# Editing an antibody against a Microviridae nonstructural protein

The starting design is an antibody Fv, a pair of heavy and light variable domains, set against a nonstructural protein from Microviridae. All structures and binding outcomes here come from computation, and none has been measured.

The target sequence, possibly a single domain: MITPMFCVYDITANLFGAPFLATNAPVAIRQFQQELTNEQVSGPMQTHPQDFKLFEVAVFNNEHGRILPHDQPLFLYQGSAKN

The starting design: VH: EVQLQQSGPELVKPGASVKMSCKASGYHTFNSQIHWVKQKPGQGLEWIGYINLDTGNTKYNEKFKGKATLTSDKSSSTAYMELSSLTSEDSAVYYCARETSMDYWGQGTLVTVSA VL: DIVMTQSPATLSVTPGDRVSLSCRASQSVSDYFHWYRQKSHESPRLLIKYAIVLESGIPSRFSGSGSGSDFTLSINSVEPEDVGVYYCQNSKSYPLTFGSGTKLEIK

Backbone model:
């Protein structure tokens, strides 16, 4: 099975966070949107959502244990500032 | 705010070349792709290729290899497209757009090839 | 190249109608699929990205569905401002390809 792999990019830190798997790009986008609006947490993603981008960086083949990187990260979504 | 500002319209003769620009502003351009799209009058959209503003990497639609050349200036966040050996088939509006999901578009550059 | 086939070519509707626009890919594009609207004399505008994700600033009357090779854009109550040409787009593989468009008109 081939599963896409994602990273959140912190614009201010100029770094990608730890990679994670999700079923597909729409699911990853929905989870990211939910995390940006998570009222139980007051981290940088919640206070400055506009500073974070979501990328798809690779696929994971669970039959061979192989990570197949994309030629370049695929932009999926960027957070928006809250009112 | 995100903006893609394109250069003005061009009136050119057959056989000439034209170079147009797309200046990106209002966002962090790390690993940002600028895509180019052709639209002939009253017709649909045709993808030409992209350039990565950060790395300079390009990819072309095979149909436009030899016709279009994509370059960029990283310091000014500007992408360029040059069209060579122009014919009437090259008369179109040329758009630049950000990323494969093309969430922002420039206003278009009209190229008219006339004898 | 992945061929994107849109139907119908033209759709004439009355304001308030619920409409659906169809797009079929010649091979699976998974969820790497987008919808645009182009109004007369304007640049295209992204409506739906990754098949189902509504773009910021787009009215909630727009929705996308489908995955793989069959996709639908729905407008649950058409407004006069929705007039334009709607394009679907493959972003699964290069070259990126667009459908030929569906023109939405008001009767």
């Amino acid at each position: 099975m081939i599963t896409p792999m994602f990273c959140v990019y912190d614009i201010t830190a100029n770094l990608f966070g730890a990679p994670f798997l999700a079923t597909n790009a729409p699911v990853a986008i929905r989870q990211f949107q939910q995390e940006l609006t998570n009222e139980q947490v007051s981290g940088p993603m919640q206070t400055h959502p506009q500073d974070f981008k979501l990328f798809e960086v690779a696929v994971f083949n669970n039959e061979h244990g192989r990570i197949l990187p994309h030629d370049q990260p695929l932009f999926l979504y960027q957070g928006s500032a809250k009112n | 705010e995100v903006q893609l500002q394109q250069s003005g319209p061009e009136l050119v003769k057959p056989g000439a070349s034209v170079k147009m620009s797309c200046k990106a502003s209002g966002y962090h351009t790390f690993n940002s792709q600028i895509h180019w799209v052709k639209q002939k009058p009253g017709q649909g959209l045709e993808w030409i290729g992209y350039i990565n503003l950060d790395t300079g990497n390009t990819k072309y639609n095979e149909k436009f290899k030899g016709k279009a050349t994509l370059t960029s200036d990283k310091s000014s966040s500007t992408a360029y497209m040059e069209l060579s050996s122009l014919t009437s088939e090259d008369s179109a509006v040329y758009y630049c757009a950000r990323e494969t999901s093309m969430d922002y578009w420039g206003q278009g550059t009209l190229v008219t090839v006339s004898a | 190249d992945i061929v994107m086939t849109q139907s119908p070519a033209t759709l004439s509707v009355t304001p308030g109608d619920r409409v659906s626009l169809s797009c079929r890919a010649s091979q699976s594009v998974s969820d790497y699929f987008h919808w645009y609207r182009q109004k007369s004399h304007e640049s295209p505008r992204l409506l739906i990205k990754y098949a189902i994700v509504l773009e910021s600033g787009i009215p909630s009357r727009f929705s996308g569905s489908g995955s793989g090779s069959d996709f639908t854009l729905s407008i649950n109550s058409v407004e006069p401002e929705d007039v334009g040409v709607y394009y679907c787009q493959n972003s699964k593989s290069y070259p990126l390809t667009f459908g030929s468009g569906t023109k939405l008109e008001i009767k």

Numbering runs sequentially along each chain instead of following an antibody scheme. Binder residues are marked heavy or light.

The light chain covers a target helix at A25, P26 and I29, largely through light Y50, and reaches the strand residues E56, L74 and L76. The heavy chain's CDR-H1 lies against the target's Y9, I11, F16 and K53, while CDR-H2 hydrogen bonds to the loop residue Q72 and CDR-H3 rests on L74 and F75. Each round edits the best design so far, the incumbent, and is compared with it.

## Round 1: heavy H28D and heavy T100N

What do heavy H28D and heavy T100N do together? They are predicted to boost binding, and both carry forward.

In CDR-H1, heavy D28 keeps the histidine's packing on target I11 and backbone hydrogen bond to target K53, and now packs against that lysine and forms a salt bridge with it. Heavy N100 touches target L74 as threonine did, and heavy N52 gains packing on target Q72. The charge pair is the likeliest benefit, though neither edit is tested alone.

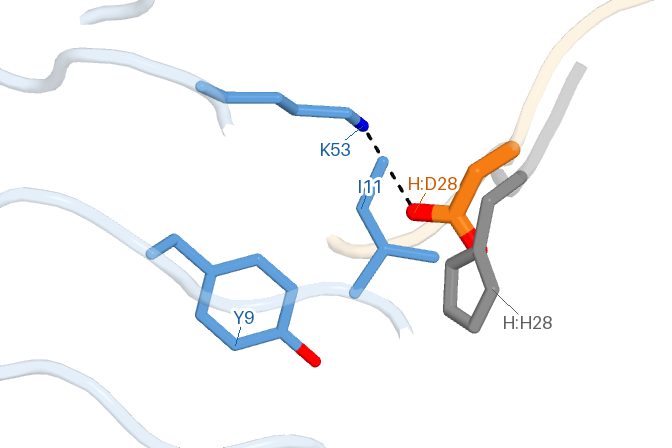
Heavy H28D near target Y9, I11 and K53, with the old side chain gray, the new one orange and target residues blue. These views use one predicted model apiece and draw its polar contacts as dashes; the text counts only contacts that most of the models share.

## Round 2: heavy F30W and light Y32N

How does the design take heavy F30W with light Y32N? It ranks far lower, with no reliable placement on the target.

In the incumbent, heavy F30 nestles against target Y9 and F16, while light Y32 hydrogen bonds to target E56 and lies against L74. Tryptophan may be too bulky for the first site, or asparagine too short for the second.

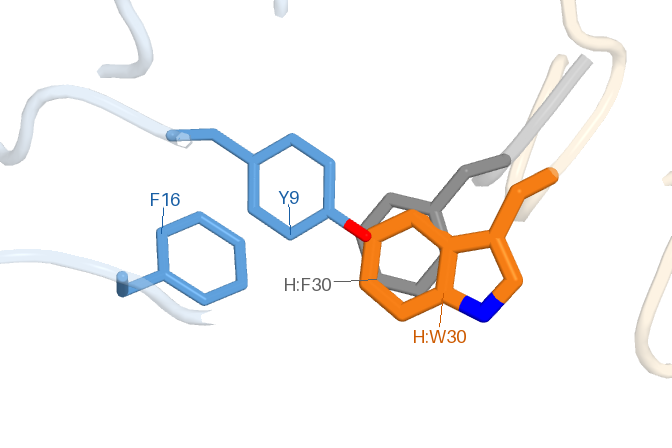
Heavy F30W laid onto the earlier pose, beside target Y9 and F16.

## Round 3: heavy E99F and light D31N

What follows from replacing two acids, through heavy E99F and light D31N? The pair is expected to reduce affinity sharply.

Heavy E99 had packed on target F75, and light D31 on target P26. A phenylalanine might seem a natural partner for F75, but the variant's pose is too uncertain to show such stacking or to single out either edit.

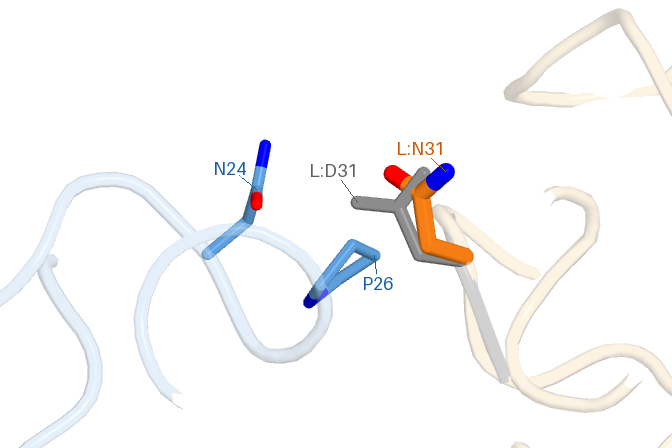
Light D31N laid onto the earlier pose, near target N24 and P26.

## Round 4: light Y32S

What does light Y32S do by itself? It comes out far behind in the prediction, without a dependable pose.

Serine keeps a hydroxyl in CDR-L1 but has little of tyrosine's length. It probably cannot reach target E56 or cover target L74, and since this edit stands alone, the position clearly matters to the model.

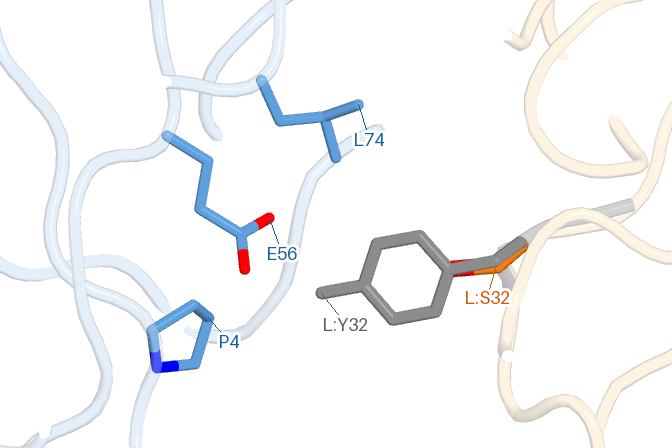
Light Y32S laid onto the earlier pose, with target P4, E56 and L74.

## Round 5: heavy Y50E and light Y50S

Where do heavy Y50E and light Y50S leave the design? It ranks far lower, and the model cannot dock it convincingly.

Heavy Y50 had hydrogen bonded to and packed on target Q72. Light Y50 had done more, touching the target's A25, P26, I29 and L76 and hydrogen bonding to the F75 backbone. Serine could hardly span helix and strand that way, making it the stronger suspect.

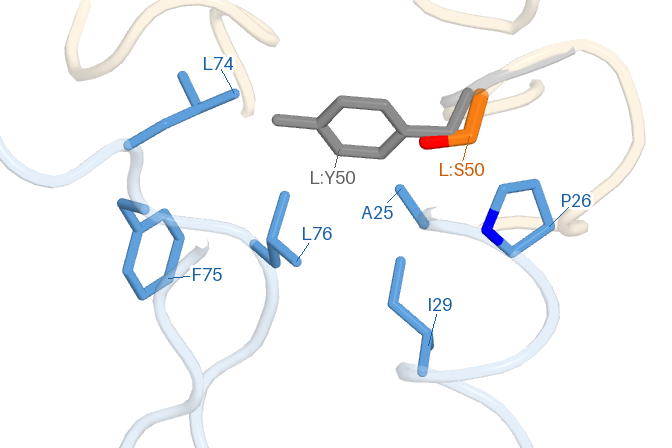
Light Y50S laid onto the earlier pose, among target A25, P26, I29, L74, F75 and L76.

## Round 6: light Y32I and light I52L

How do two aliphatic edits, light Y32I and light I52L, fare? They are predicted to diminish binding greatly, leaving the pose unresolved.

Leucine is a mild change for light I52, which sat on target P26. Isoleucine at light 32 could suit the hydrophobic target L74 but offers nothing polar to target E56, which may be the larger cost.

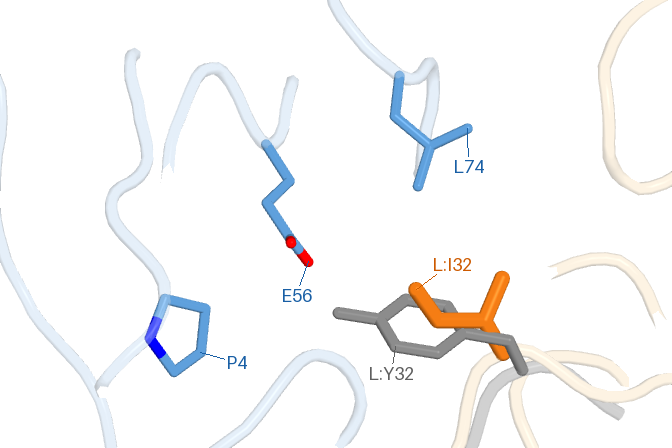
Light Y32I beside target P4, E56 and L74.

## Round 7: heavy D28G, heavy Q33I and heavy E99D

What comes of combining heavy D28G, Q33I and E99D? The trio comes out behind in the prediction.

Heavy G28 retains the backbone hydrogen bond to target K53 but loses the salt bridge and its packing on I11 and K53. Heavy I33 presses on target Q72, which glutamine only grazed, and heavy D99 still meets target F75.

Nearby, heavy Y27 picks up target Q50 and D51, while heavy F30 leaves target Y9 and F16 and heavy N31 leaves target P73. A flexible glycine may let CDR-H1 shift, trading old contacts for less useful ones.

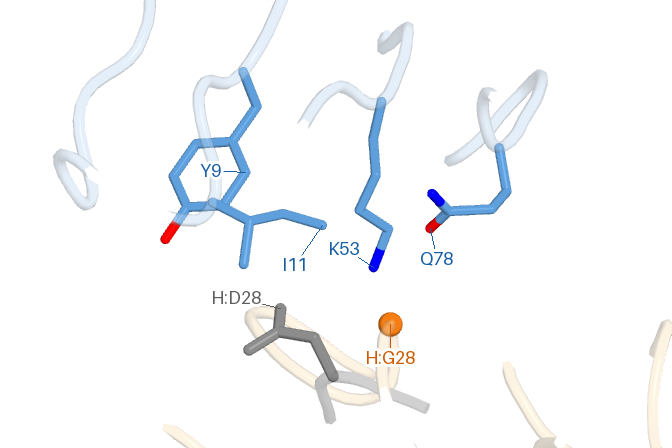
Heavy D28G with target Y9, I11, K53 and Q78.

## Round 8: heavy R98K and light I52E

What is the effect of heavy R98K plus light I52E? They are expected to enhance affinity, and both join the incumbent.

Light E52, in CDR-L2, keeps isoleucine's contact with target P26 and adds a salt bridge to target R30. Heavy K98 only brushes target F75, like the arginine before it. The new charge pair is a plausible explanation, although the edits are not separated.

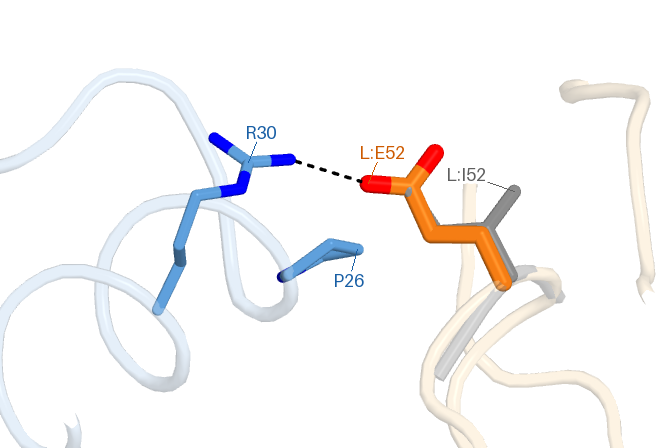
Light I52E next to target P26 and R30.

## Round 9: heavy F30Y and heavy E99K

How does the incumbent respond to heavy F30Y and heavy E99K? The variant ranks far lower and yields no trustworthy complex.

Tyrosine adds a hydroxyl to the ring that lay against target Y9 and F16, and lysine reverses the charge beside target F75. Either a buried polar group or the altered charge could be responsible.

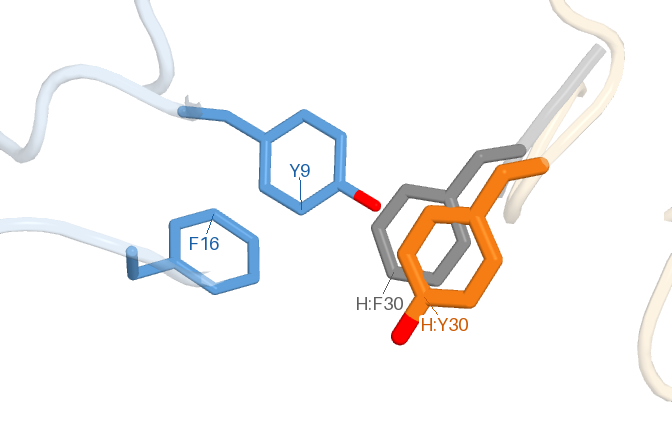
Heavy F30Y laid onto the earlier pose, against target Y9 and F16.

## Round 10: heavy Y50T, heavy D103S and light Y50I

What happens with heavy Y50T, heavy D103S and light Y50I? Together they are predicted to diminish binding severely, and no clear pose emerges.

The edits remove the tyrosine at target Q72, an acid at the fringe of target F75, and the tyrosine spanning helix and strand. Light I50 stays hydrophobic, but its side chain cannot hydrogen bond to the target's F75 backbone. The blame cannot be apportioned here.

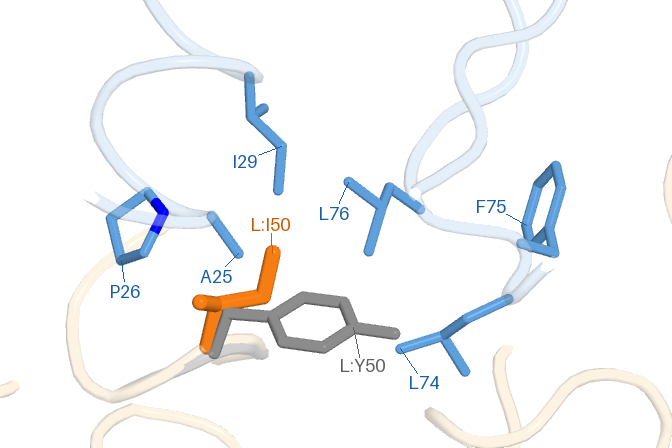
Light Y50I laid onto the earlier pose, among target A25, P26, I29, L74, F75 and L76.

## Round 11: heavy F30R, light D31G and light E52L

How do heavy F30R, light D31G and light E52L compare with the incumbent? They come out far behind in the prediction.

Heavy R30 abandons target Y9 and F16, hydrogen bonding instead to N14 and the I11 backbone. Light G31 loses the aspartate's packing on target N24 and P26, and light L52 keeps P26 but cannot pair with R30. Heavy Y50 also drops its hydrogen bond to target Q72. The new polar contacts apparently cannot offset these losses.

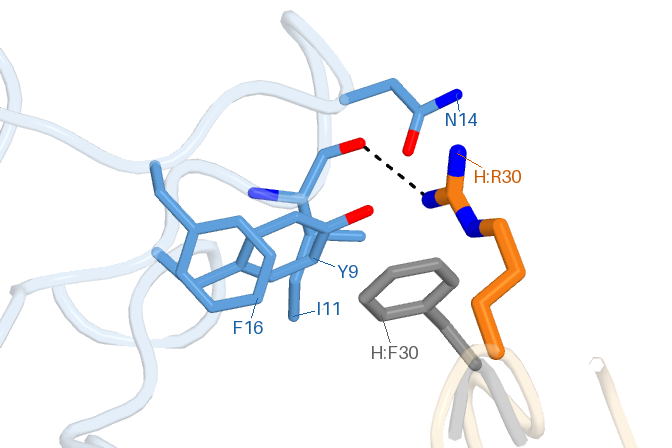
Heavy F30R with target Y9, I11, N14 and F16.

## Round 12: heavy N100K

What does a lysine do in CDR-H3, as heavy N100K? This lone edit is expected to reduce affinity steeply, and the pose becomes uncertain.

Threonine and asparagine both packed on target L74 from here. Lysine is longer and charged, so it may crowd the site or bury its charge against the leucine.

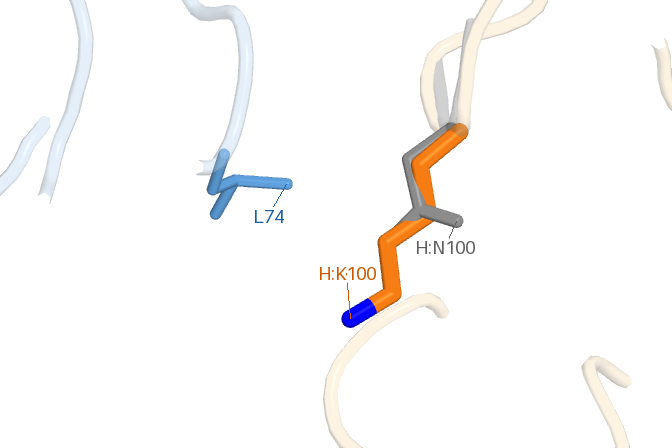
Heavy N100K laid onto the earlier pose, beside target L74.

## Round 13: heavy E99W and heavy N100Y

And two aromatics in that loop, heavy E99W and heavy N100Y? The design ranks far lower, with no settled docking.

The original side chains lay on target F75 and L74. Large rings suit such hydrophobic partners in principle, but this short loop may have no room for them.

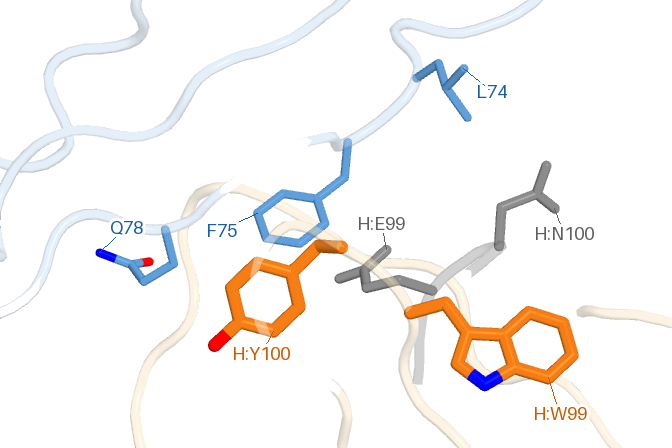
Heavy N100Y and E99W laid onto the earlier pose, near target L74, F75 and Q78.

## Round 14: heavy F30L and heavy Y50A

What results from heavy F30L with heavy Y50A? Predicted binding is greatly diminished, and the model finds no convincing arrangement.

Leucine lacks the flat ring that met target Y9 and F16, and alanine gives up the hydrogen bond to target Q72. Every replacement of heavy F30 has ranked far lower, though always alongside other edits.

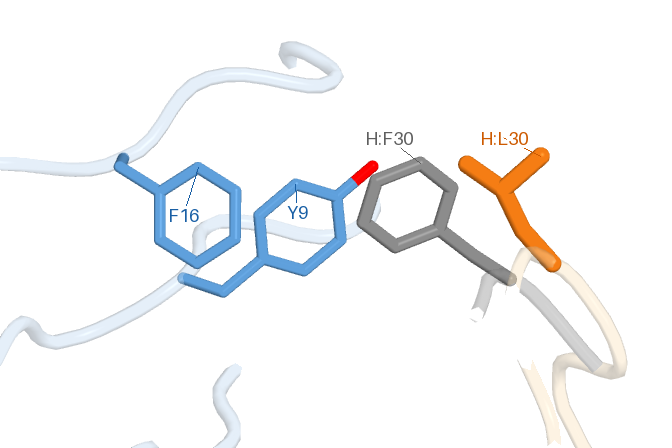
Heavy F30L laid onto the earlier pose, by target Y9 and F16.

## Round 15: heavy D103T

What does heavy D103T change, at the edge of the interface? It leaves the design far behind in the prediction.

Aspartate and threonine alike only skim target F75. However, heavy K98 now sits close to the like-charged target K53, and heavy D28 loses its backbone hydrogen bond to that lysine. The aspartate may work indirectly, balancing or positioning heavy K98.

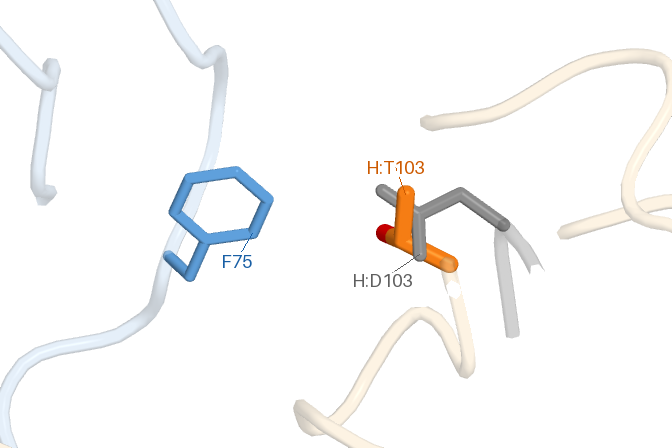
Heavy D103T near target F75.

## Round 16: heavy N31L

How does heavy N31L fare in CDR-H1? It is predicted to boost binding and enters the incumbent.

The asparagine made only glancing contact with target Q72 and P73, whereas leucine packs on F55 and P73. A nonpolar side chain probably suits these nonpolar rings better, and the credit belongs to this single edit.

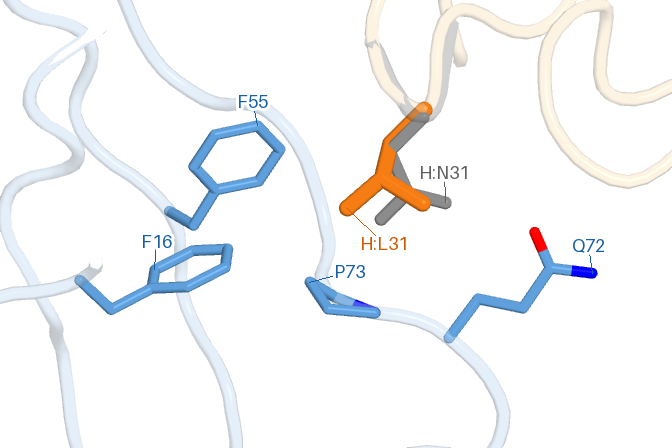
Heavy N31L among target F16, F55, Q72 and P73.

## Round 17: heavy Y50T, light Y32K and light K49L

What do heavy Y50T, light Y32K and light K49L produce together? The design ranks higher, and all three are kept.

Light K32 replaces tyrosine's hydrogen bond to target E56 with a salt bridge and still packs on L74. Lysine, like tyrosine, combines reach with a polar tip, which asparagine, serine and isoleucine do not.

Heavy T50 lets go of target Q72. In the framework, light L49 gives up a hydrogen bond to the target's L76 backbone and just grazes L76 and Y77, while light D31 gains one to the A25 backbone. The salt bridge may drive the gain, but no edit is isolated. Heavy Y50 is dispensable here, so earlier losses involving it may owe more to the accompanying edits.

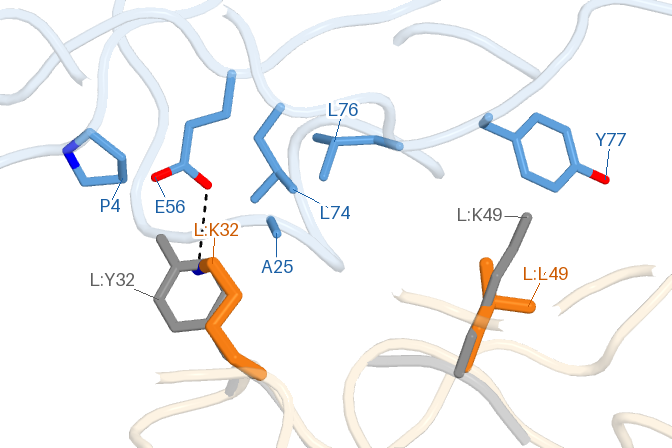
Light Y32K and K49L with target P4, A25, E56, L74, L76 and Y77.

## The resulting design

The round 17 design is the best overall, ranking far higher than the start with a confidently predicted interface. It carries heavy H28D, N31L, Y50T, R98K and T100N, plus light Y32K, K49L and I52E.

Its sequence: VH: EVQLQQSGPELVKPGASVKMSCKASGYDTFLSQIHWVKQKPGQGLEWIGTINLDTGNTKYNEKFKGKATLTSDKSSSTAYMELSSLTSEDSAVYYCAKENSMDYWGQGTLVTVSA VL: DIVMTQSPATLSVTPGDRVSLSCRASQSVSDKFHWYRQKSHESPRLLILYAEVLESGIPSRFSGSGSGSDFTLSINSVEPEDVGVYYCQNSKSYPLTFGSGTKLEIK

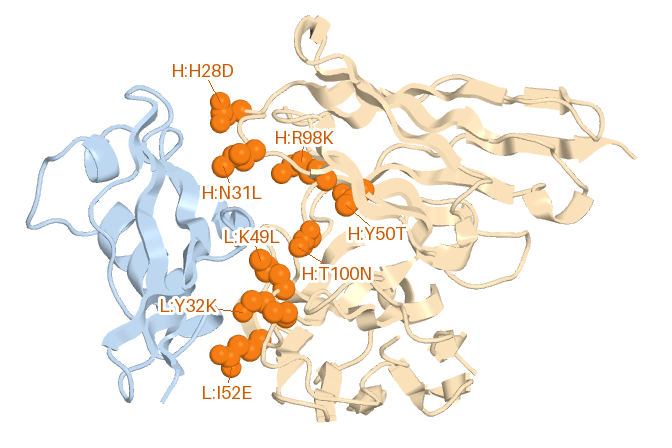
The final complex, with the target pale blue, the binder pale orange and side chains that differ from the start as orange spheres.

## What this target wants

The predictions favor complementary charges beside hydrophobic packing: an acid at heavy 28 for target K53, and a long side chain with a polar tip at light 32, lysine in the best design, for E56 and L74. Glutamate at light 52 is also retained, although the final model shows only its packing on target P26, without the R30 salt bridge.

They favor keeping heavy F30 against target Y9 and F16 and light Y50 across the helix and strand, though both were changed only in combinations. Leucine suits heavy 31, beside target P73. In the final model, heavy Q33 and N52 supply hydrogen bonds to target Q72, and light D31 one to the A25 backbone.

In CDR-H3, the predictions favor heavy E99 on target F75, a compact residue at heavy 100 on L74, and aspartate at heavy 103 despite its slight contact. They disfavor lysines or large rings at heavy 99 and 100, short or purely hydrophobic side chains at light 32, and positive charge left unbalanced near target K53.